The target was a MYND-type domain-containing protein from Agaricomycetidae.

Target sequence: MQGTSLNNQALQLDREGDLEGALRLHLQALDVKERGYGPDHTATAITRNALGELYMRMGKLDEAEENLKIAIRIRDNRRAAFDAAVSRENLAQLYEMKGNLREAKDIRLSGGNQLCCSNYTCTGQLFPLPKLSQCAGCKSAFYCSKACQVKDWKLRHKRYCKAQ

Starting nanobody (VHH), numbered sequentially along the chain: EVQLQASGGGFVQPGGSLRLSCAASGATVSVGTTGWFRQAPGKEREFVSAIRSGRGTTHYYADSVKGRFTISRDNSKNTVYLQMNSLRAEDTATYYCAWSESSRSLNDYGYWGQGTQVTVSS

This is the structural model for those sequences.
Amino acid sequence: MQGTSLNNQALQLDREGDLEGALRLHLQALDVKERGYGPDHTATAITRNALGELYMRMGKLDEAEENLKIAIRIRDNRRAAFDAAVSRENLAQLYEMKGNLREAKDIRLSGGNQLCCSNYTCTGQLFPLPKLSQCAGCKSAFYCSKACQVKDWKLRHKRYCKAQ
Amino acid sequence: EVQLQASGGGFVQPGGSLRLSCAASGATVSVGTTGWFRQAPGKEREFVSAIRSGRGTTHYYADSVKGRFTISRDNSKNTVYLQMNSLRAEDTATYYCAWSESSRSLNDYGYWGQGTQVTVSS
């Protein structure tokens, strides 16, 4: 109860632009959830993934990587294939921010033949690899449609795409 | 604990309308993301709509429902609604609401409600 209440307060601060305040409250929520549910619980993985996303937005890339790897591990162990794919895509996009396009491709493929579309606003679920189109430039990002590729190019991928 | 209660399902003829409600406790629907999903027998669960709170409020719809469904929120009741118009047989499914702490992905929901049945049949 207290853990999720702290997450709600963190989200309110995030809405107000106070990312440092949001971070502090999400970290408190993580501590409460780990004590109450345990470090390997689904609820703890949700907060780990949210911390990863927030750290990415703050440019704290090493902290983001740590949290996303933990989220992936928990979600894989819980056989939450969809949730794990979401965290893998977050980690792949983090690697793109670091300039590590080979690692980004590798982590996307490491979850088997079930991937998220690399457009983070895509409403689709998991996709088998043959149903995805690869970015011709970097060969690291995968899209369920041309529309999703165009959206992601404009929102994010243009900054990180390099010929491979 | 987070609890989400979906309600408002029922039987309706093609072309009809229904309004689903997702009443939340433990989660605050004015923050985070609240989503609607549906699952028909023998099919995978699919995304329907979401309302995401950030600097402003953003509404998302699956292509199959855009123009027919409207997601909305009543903060005083901590409730999210899905207004479903021009219903079709293919909209028949159990509808679930979900809430997420994620500010980024439309697919990462850790908290799920019980479903409410929508049946569209002539």
């Amino acid at each position: 109860m207290q853990g999720t209440s702290l997450n709600n307060q963190a989200l309110q601060l995030d809405r107000e632009g106070d990312l440092e305040g949001a971070l502090r409250l999400h970290l408190q929520a993580l501590d409460v959830k780990e004590r109450g549910y345990g470090p390997d619980h689904t609820a703890t993985a949700i907060t780990r993934n949210a911390l990863g996303e927030l750290y990415m937005r703050m440019g704290k890339l090493d902290e983001a990587e740590e949290n996303l790897k933990i989220a992936i591990r928990i979600r894989d162990n819980r056989r939450a294939a969809f949730d794990a794919a979401v965290s893998r895509e977050n980690l792949a996009q983090l690697y793109e921010m670091k300039g590590n396009l080979r690692e980004a491709k590798d982590i996307r493929l490491s979850g088997g033949n079930q991937l998220c579309c690399s457009n983070y606003t895509c409403t689709g679920q998991l996709f088998p690899l043959p149903k995805l189109s690869q970015c011709a430039g970097c060969k690291s990002a995968f899209y369920c449609s041309k529309a999703c590729q165009v959206k992601d190019w404009k929102l994010r991928h243009k900054r990180y795409c390099k010929a491979q | 604990e987070v609890q989400l209660q979906a309600s408002g399902g029922g039987f309706v003829q093609p072309g009809g309308s229904l309004r689903l409600s997702c009443a939340a406790s433990g989660a605050t629907v004015s923050v985070g993301t609240t989503g609607w999903f549906r699952q028909a027998p023998g099919k995978e669960r699919e995304f329907v709509s979401a309302i995401r709170s950030g600097r402003g409020t953003t509404h998302y719809y699956a292509d199959s429902v855009k123009g027919r469904f409207t997601i909305s929120r009543d903060n005083s009741k901590n409730t999210v609604y899905l207004q479903m118009n021009s219903l079709r047989a293919e909209d028949t499914a159990t509808y679930y609401c979900a809430w997420s702490e994620s500010s980024r992905s439309l697919n990462d929901y850790g908290y799920w409600g019980q479903g409410t049945q929508v049946t569209v049949s002539s």

All structures and outcomes described here were computed, and none rests on a measured affinity.

The first step changed the binder's Gly26 to Pro in CDR1 and Asn107 to Asp in CDR3. The Gly26 backbone had hydrogen-bonded to target Asn8, while Asn107 had rested against target Phe82 and hydrogen-bonded to the backbone of Cys122 and Gly124. The variant scored far below the starting design, which served as the reference until surpassed, and it could not be placed reliably on the target. Aspartate lacks the amide hydrogens that asparagine can donate to backbone carbonyls, a plausible cause, although the two changes were not separated.

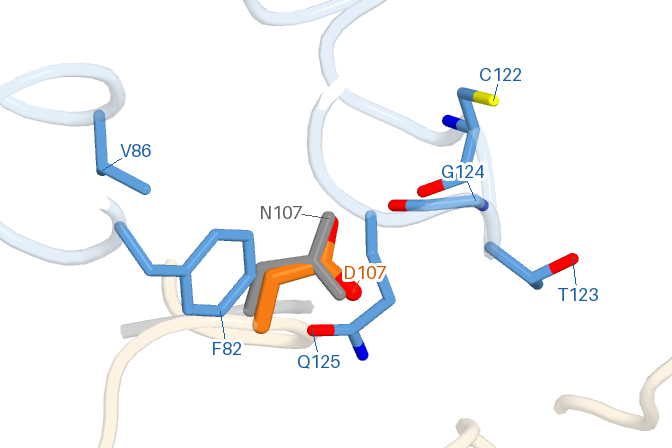
Asn107 to Asp, laid onto the earlier design's pose near target Phe82, Cys122 and Gly124, with the old side chain gray, the new one orange and target residues blue. Dashes in these pictures mark polar contacts in a single prediction; the description keeps to bonds found in a majority of the models.

Step two changed Ser103 to Val in CDR3, where the serine had hydrogen-bonded to target Arg57. The modelled interface deteriorated sharply, leaving no dependable binding arrangement. Valine has no hydroxyl and branches close to the backbone, and either feature may have suited this polar site poorly.

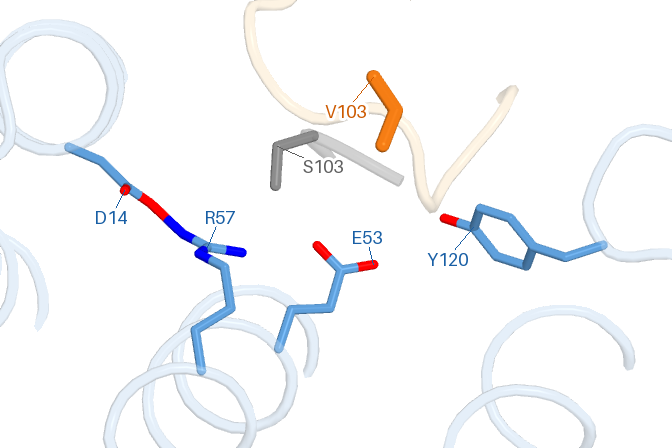
Ser103 to Val, with target Asp14, Glu53, Arg57 and Tyr120.

In CDR1, step three combined Ser30 to Phe with Val31 to His. The Ser30 backbone had hydrogen-bonded to target Arg15, and Val31 had lain against target Leu11 and Gln12. The pair was predicted to be very harmful. No trustworthy complex emerged, so it could only be inferred that two rings were too bulky for a loop lying so near the target helix.

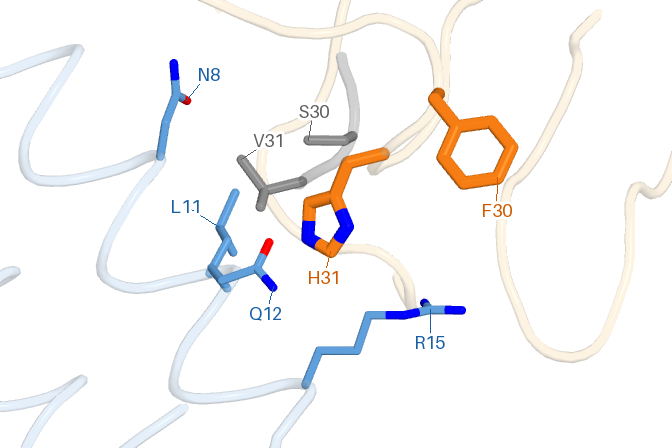
Ser30 to Phe and Val31 to His, beside target Asn8, Leu11, Gln12 and Arg15.

Step four changed Arg104 to Tyr in CDR3. The arginine had packed against target Glu53 and Tyr120 and hydrogen-bonded to Asn90 and Gln93, while sitting near the like charge of Arg156. This design scored far below the reference, and its position on the target was uncertain. On this version of the binder, losing arginine's reach and hydrogen-bond donors may have outweighed any relief of repulsion.

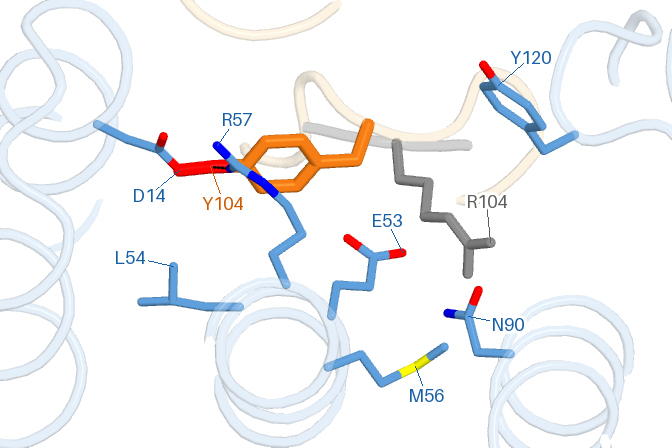
Arg104 to Tyr, among target Glu53, Arg57, Asn90 and Tyr120.

Gly54 to His in CDR2 and Ser102 to Thr in CDR3 made up step five. Gly54 had hydrogen-bonded through its backbone to target Arg15, and Ser102 had formed a hydrogen bond with target Glu53. A large deterioration followed, with no convincing model of the complex. Histidine may have resisted a backbone shape open to glycine, or threonine's extra methyl may have crowded its site even though the hydroxyl was kept.

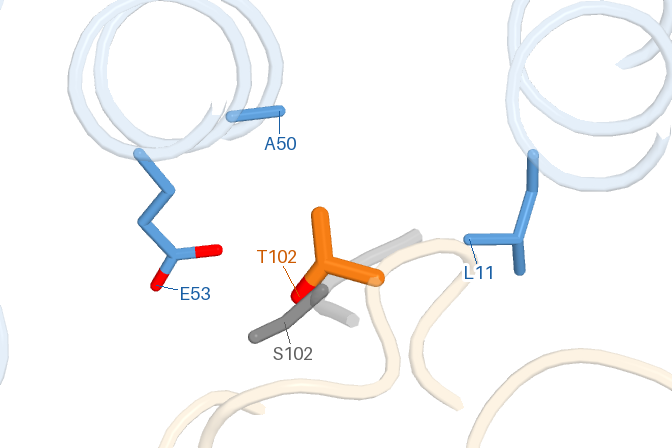
Ser102 to Thr, with target Leu11, Ala50 and Glu53.

Step six changed Ser102 to Pro and Ser105 to Gly, both in CDR3. Ser102 had supplied its hydrogen bond to target Glu53, whereas Ser105 had only grazed target Glu53, Val86 and Tyr120. The result fell far below the reference and gave no settled pose. Proline removes the hydroxyl and restricts the backbone while glycine loosens it, so together they may have disturbed the shape of the loop.

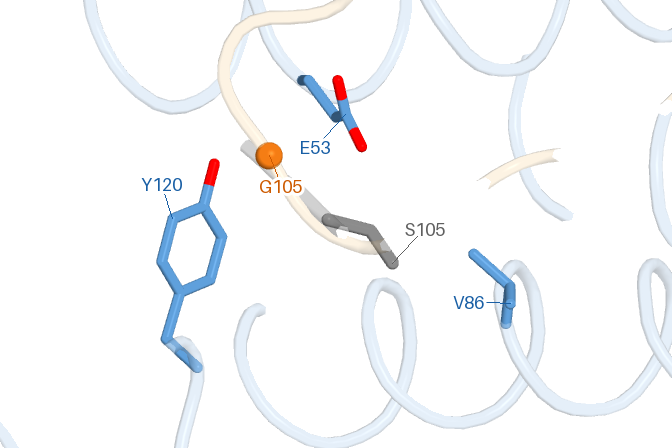
Ser105 to Gly, near target Glu53, Val86 and Tyr120.

In step seven, Gly26 to Pro was paired with Ser30 to Gly. The backbones of these CDR1 residues had hydrogen-bonded to target Asn8 and Arg15, respectively. The combination was predicted to be harmful. Both bonds survived, but binder Trp99 lost its packing against target Asn8, suggesting a small shift in fit. Because Pro26 allowed a defined complex here, suspicion for the first step's larger loss fell more on Asp107, though without proof.

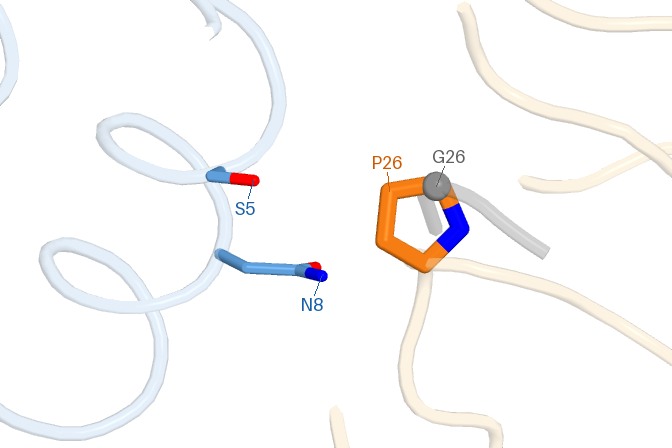
Gly26 to Pro, beside target Ser5 and Asn8.

Step eight changed Thr33 to Leu and Thr34 to Met, at CDR1 positions that had made no lasting contact with the target. The modelled interface improved, and this design became the reference. Neither new side chain engaged the target steadily, but binder Leu106 gained packing against target Thr123. The more hydrophobic residues may have supported CDR3 from within the nanobody, an indirect benefit that could not be assigned to either alone.

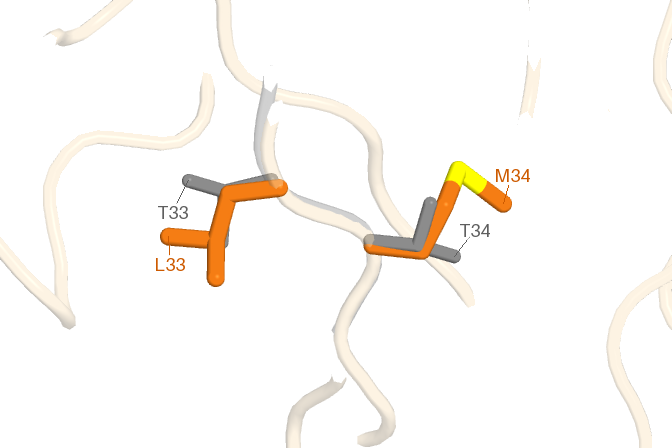
Thr33 to Leu and Thr34 to Met, with no target residue near enough to be drawn.

Step nine, Val31 to Ile, added one carbon to the CDR1 side chain that had touched target Leu11 and Gln12. It scored below the reference and was not kept. Isoleucine retained both contacts, but backbone hydrogen bonds from binder Thr28 to target Asn8 and from binder Ser103 to target Glu53 disappeared, as did the contact of binder Leu106 with target Thr123. The added bulk may have nudged the nanobody out of register.

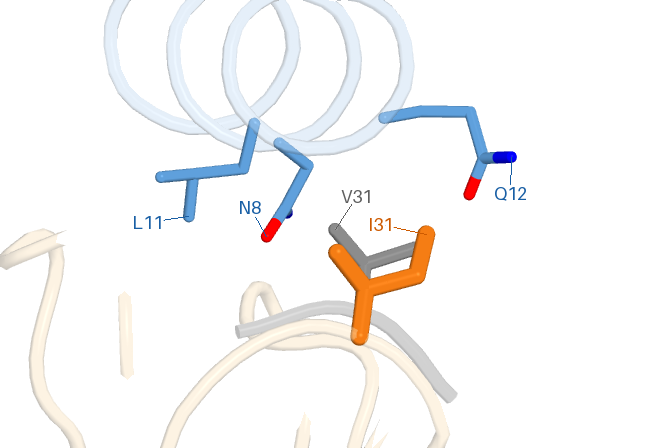
Val31 to Ile, with target Asn8, Leu11 and Gln12.

Step ten joined Gly32 to Thr in CDR1 with Arg104 to Ser in CDR3. Gly32 had just brushed target Leu11, and Arg104 had reached target Glu53, Asn90, Gln93 and Tyr120. The predicted harm was large, and the binder found no reliable placement. Serine was probably too short to replace arginine's packing, although a branched residue at position 32 could also have contributed.

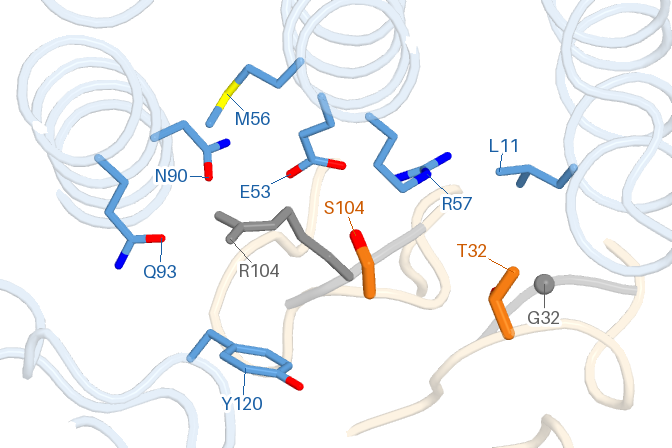
Gly32 to Thr and Arg104 to Ser, with target Leu11, Glu53, Asn90, Gln93 and Tyr120.

At the same positions, step eleven changed Gly32 to Ser, beside target Leu11, and Arg104 to Tyr, where arginine had lain on target Glu53 and Tyr120 near Arg156. The pair scored above the reference and was carried forward. Ser32 still only skimmed Leu11, while binder Val31 gained packing against target Arg15. Tyr104 kept the packing and the hydrogen bond to target Gln93, lost the bond to Asn90, and placed no positive charge near Arg156. Yet the same tyrosine had fared very badly in step four, so charge relief alone was not an explanation. Its effect apparently depended on Ser32, on the earlier Leu33 and Met34, or on their combination.

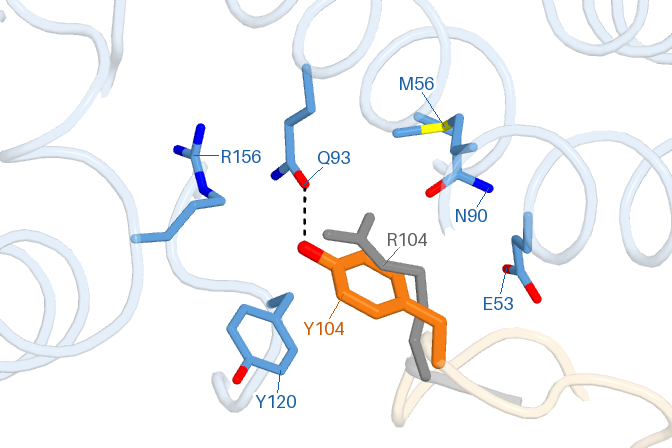
Arg104 to Tyr, among target Glu53, Asn90, Gln93, Tyr120 and Arg156.

Step twelve changed Tyr104 to Asp and Asn107 to Gly in CDR3. The tyrosine had contacted target Glu53, Gln93 and Tyr120, and the asparagine had engaged target Phe82, Cys122 and Gly124. The modelled interface deteriorated greatly. Asp104 formed a salt bridge with target Arg57 but lay near the like charge of Asp14, while Gly107 made only glancing contacts. Binder Leu106 gained packing against target Glu89 and Tyr120, and binder Asp108 was no longer close to target Glu53. These gains seemingly could not repay the loss of the ring and of asparagine's hydrogen bonds.

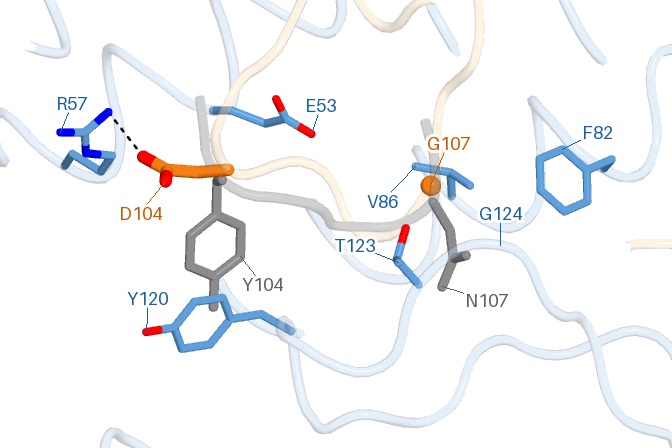
Tyr104 to Asp and Asn107 to Gly, with target Glu53, Arg57, Phe82, Tyr120 and Gly124.

Leu106 to Ile, in step thirteen, altered a CDR3 residue that had rested on target Thr121 and Thr123. The change was predicted to be helpful and entered the reference. Isoleucine touched the same threonines, and in CDR1 binder Thr28 gained a hydrogen bond to target Gln12. The local contacts did not explain the improvement, though branching nearer the backbone may have steadied the loop.

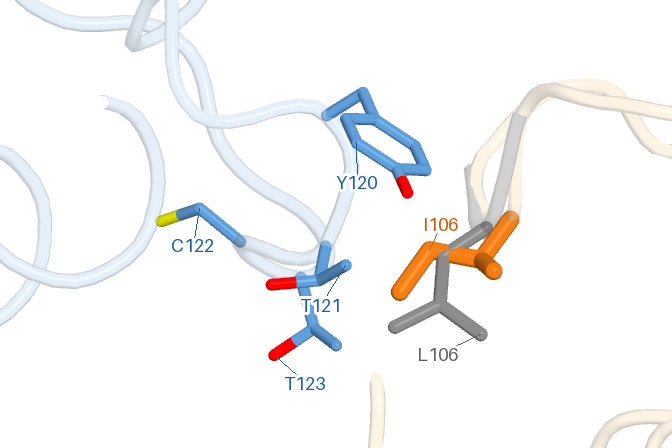
Leu106 to Ile, alongside target Tyr120, Thr121, Cys122 and Thr123.

Step fourteen changed Thr28 to Tyr in CDR1 and Glu101 to Val in CDR3. Thr28 had hydrogen-bonded to target Asn8 and Gln12. Glu101 had packed against target Asn7 and Ile46, with a salt bridge to Lys33 and a hydrogen bond to Thr47. The variant scored far below the reference, with no credible bound arrangement. Valine's side chain could make neither polar interaction, a likely cost, but the much larger residue at position 28 may have shared the blame.

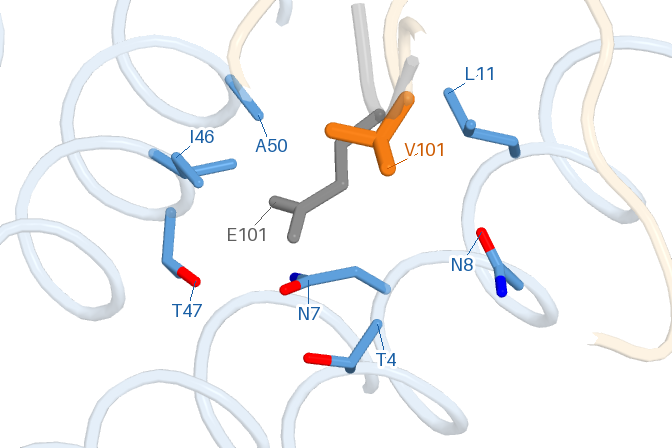
Glu101 to Val, near target Asn7, Ile46 and Thr47.

Step fifteen changed Ser105 to Trp and Tyr111 to Asn in CDR3. Ser105 had scarcely reached target Glu53 and Val86, whereas Tyr111 had packed against target Thr4 and Ile46 and hydrogen-bonded to Lys33. The modelled interface improved, and both changes were kept. Trp105 spread across target Val86, Glu89, Asn90, Cys116, Ser118, Asn119 and Tyr120, and hydrogen-bonded to Asn90. Asn111 only brushed target Met1 and Thr4, but binder Glu1 and Val2 gained contacts with that end of the target. Binder Ser103 lost its hydrogen bonds to target Glu53 and Arg57, and binder Tyr104 its bond to target Gln93. The indole probably filled unused space well enough to offset these losses, although its contribution was not isolated.

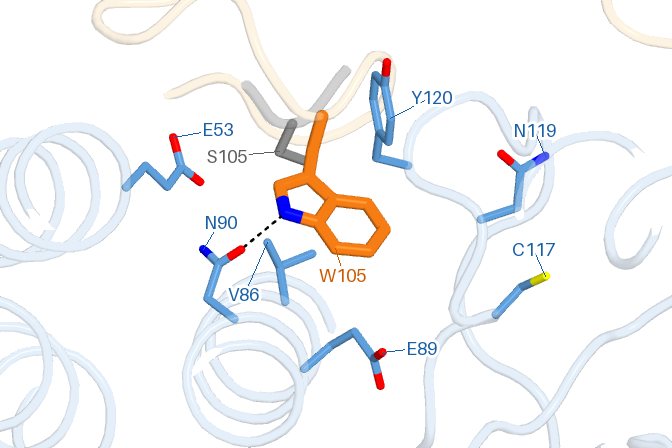
Ser105 to Trp, among target Val86, Glu89, Asn90, Asn119 and Tyr120.

That design was the best overall, scoring far above the start with a confidently predicted interface. It carried Gly32 to Ser, Thr33 to Leu, Thr34 to Met, Arg104 to Tyr, Ser105 to Trp, Leu106 to Ile and Tyr111 to Asn.

Final sequence: EVQLQASGGGFVQPGGSLRLSCAASGATVSVSLMGWFRQAPGKEREFVSAIRSGRGTTHYYADSVKGRFTISRDNSKNTVYLQMNSLRAEDTATYYCAWSESSYWINDYGNWGQGTQVTVSS

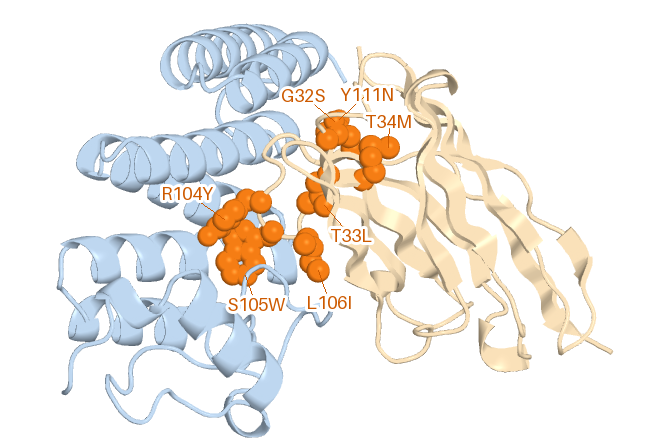
The whole final complex, with the target pale blue, the binder pale orange and side chains that differ from the start as orange spheres.

The predictions favored a CDR3 that combined broad packing with well-placed polar groups. Packing came from an aromatic residue at 104 against target Glu53 and Tyr120, a large aromatic at 105 spanning the target's Val86 helix and Tyr120 loop, and isoleucine at 106 along target Thr121 to Thr123. The polar anchors were Glu101 for target Lys33 and Thr47, the small Ser102 for target Glu53, and Asn107 for the backbone of target Cys122 and Gly124. Along the target's first helix, the favored binder kept Trp99, compact residues at 26, 28, 30 and 31, and glycine at 54. Ser32, Leu33 and Met34 appeared to play a supporting part, and Tyr104 was favored only in their company.

The predictions disfavored extra bulk at binder position 31, valine at 103, and variants that put short side chains at 104 or replaced Glu101, Ser102 or Asn107. Most of these changes came in pairs, so the clearest individual warnings were against isoleucine at 31 and valine at 103.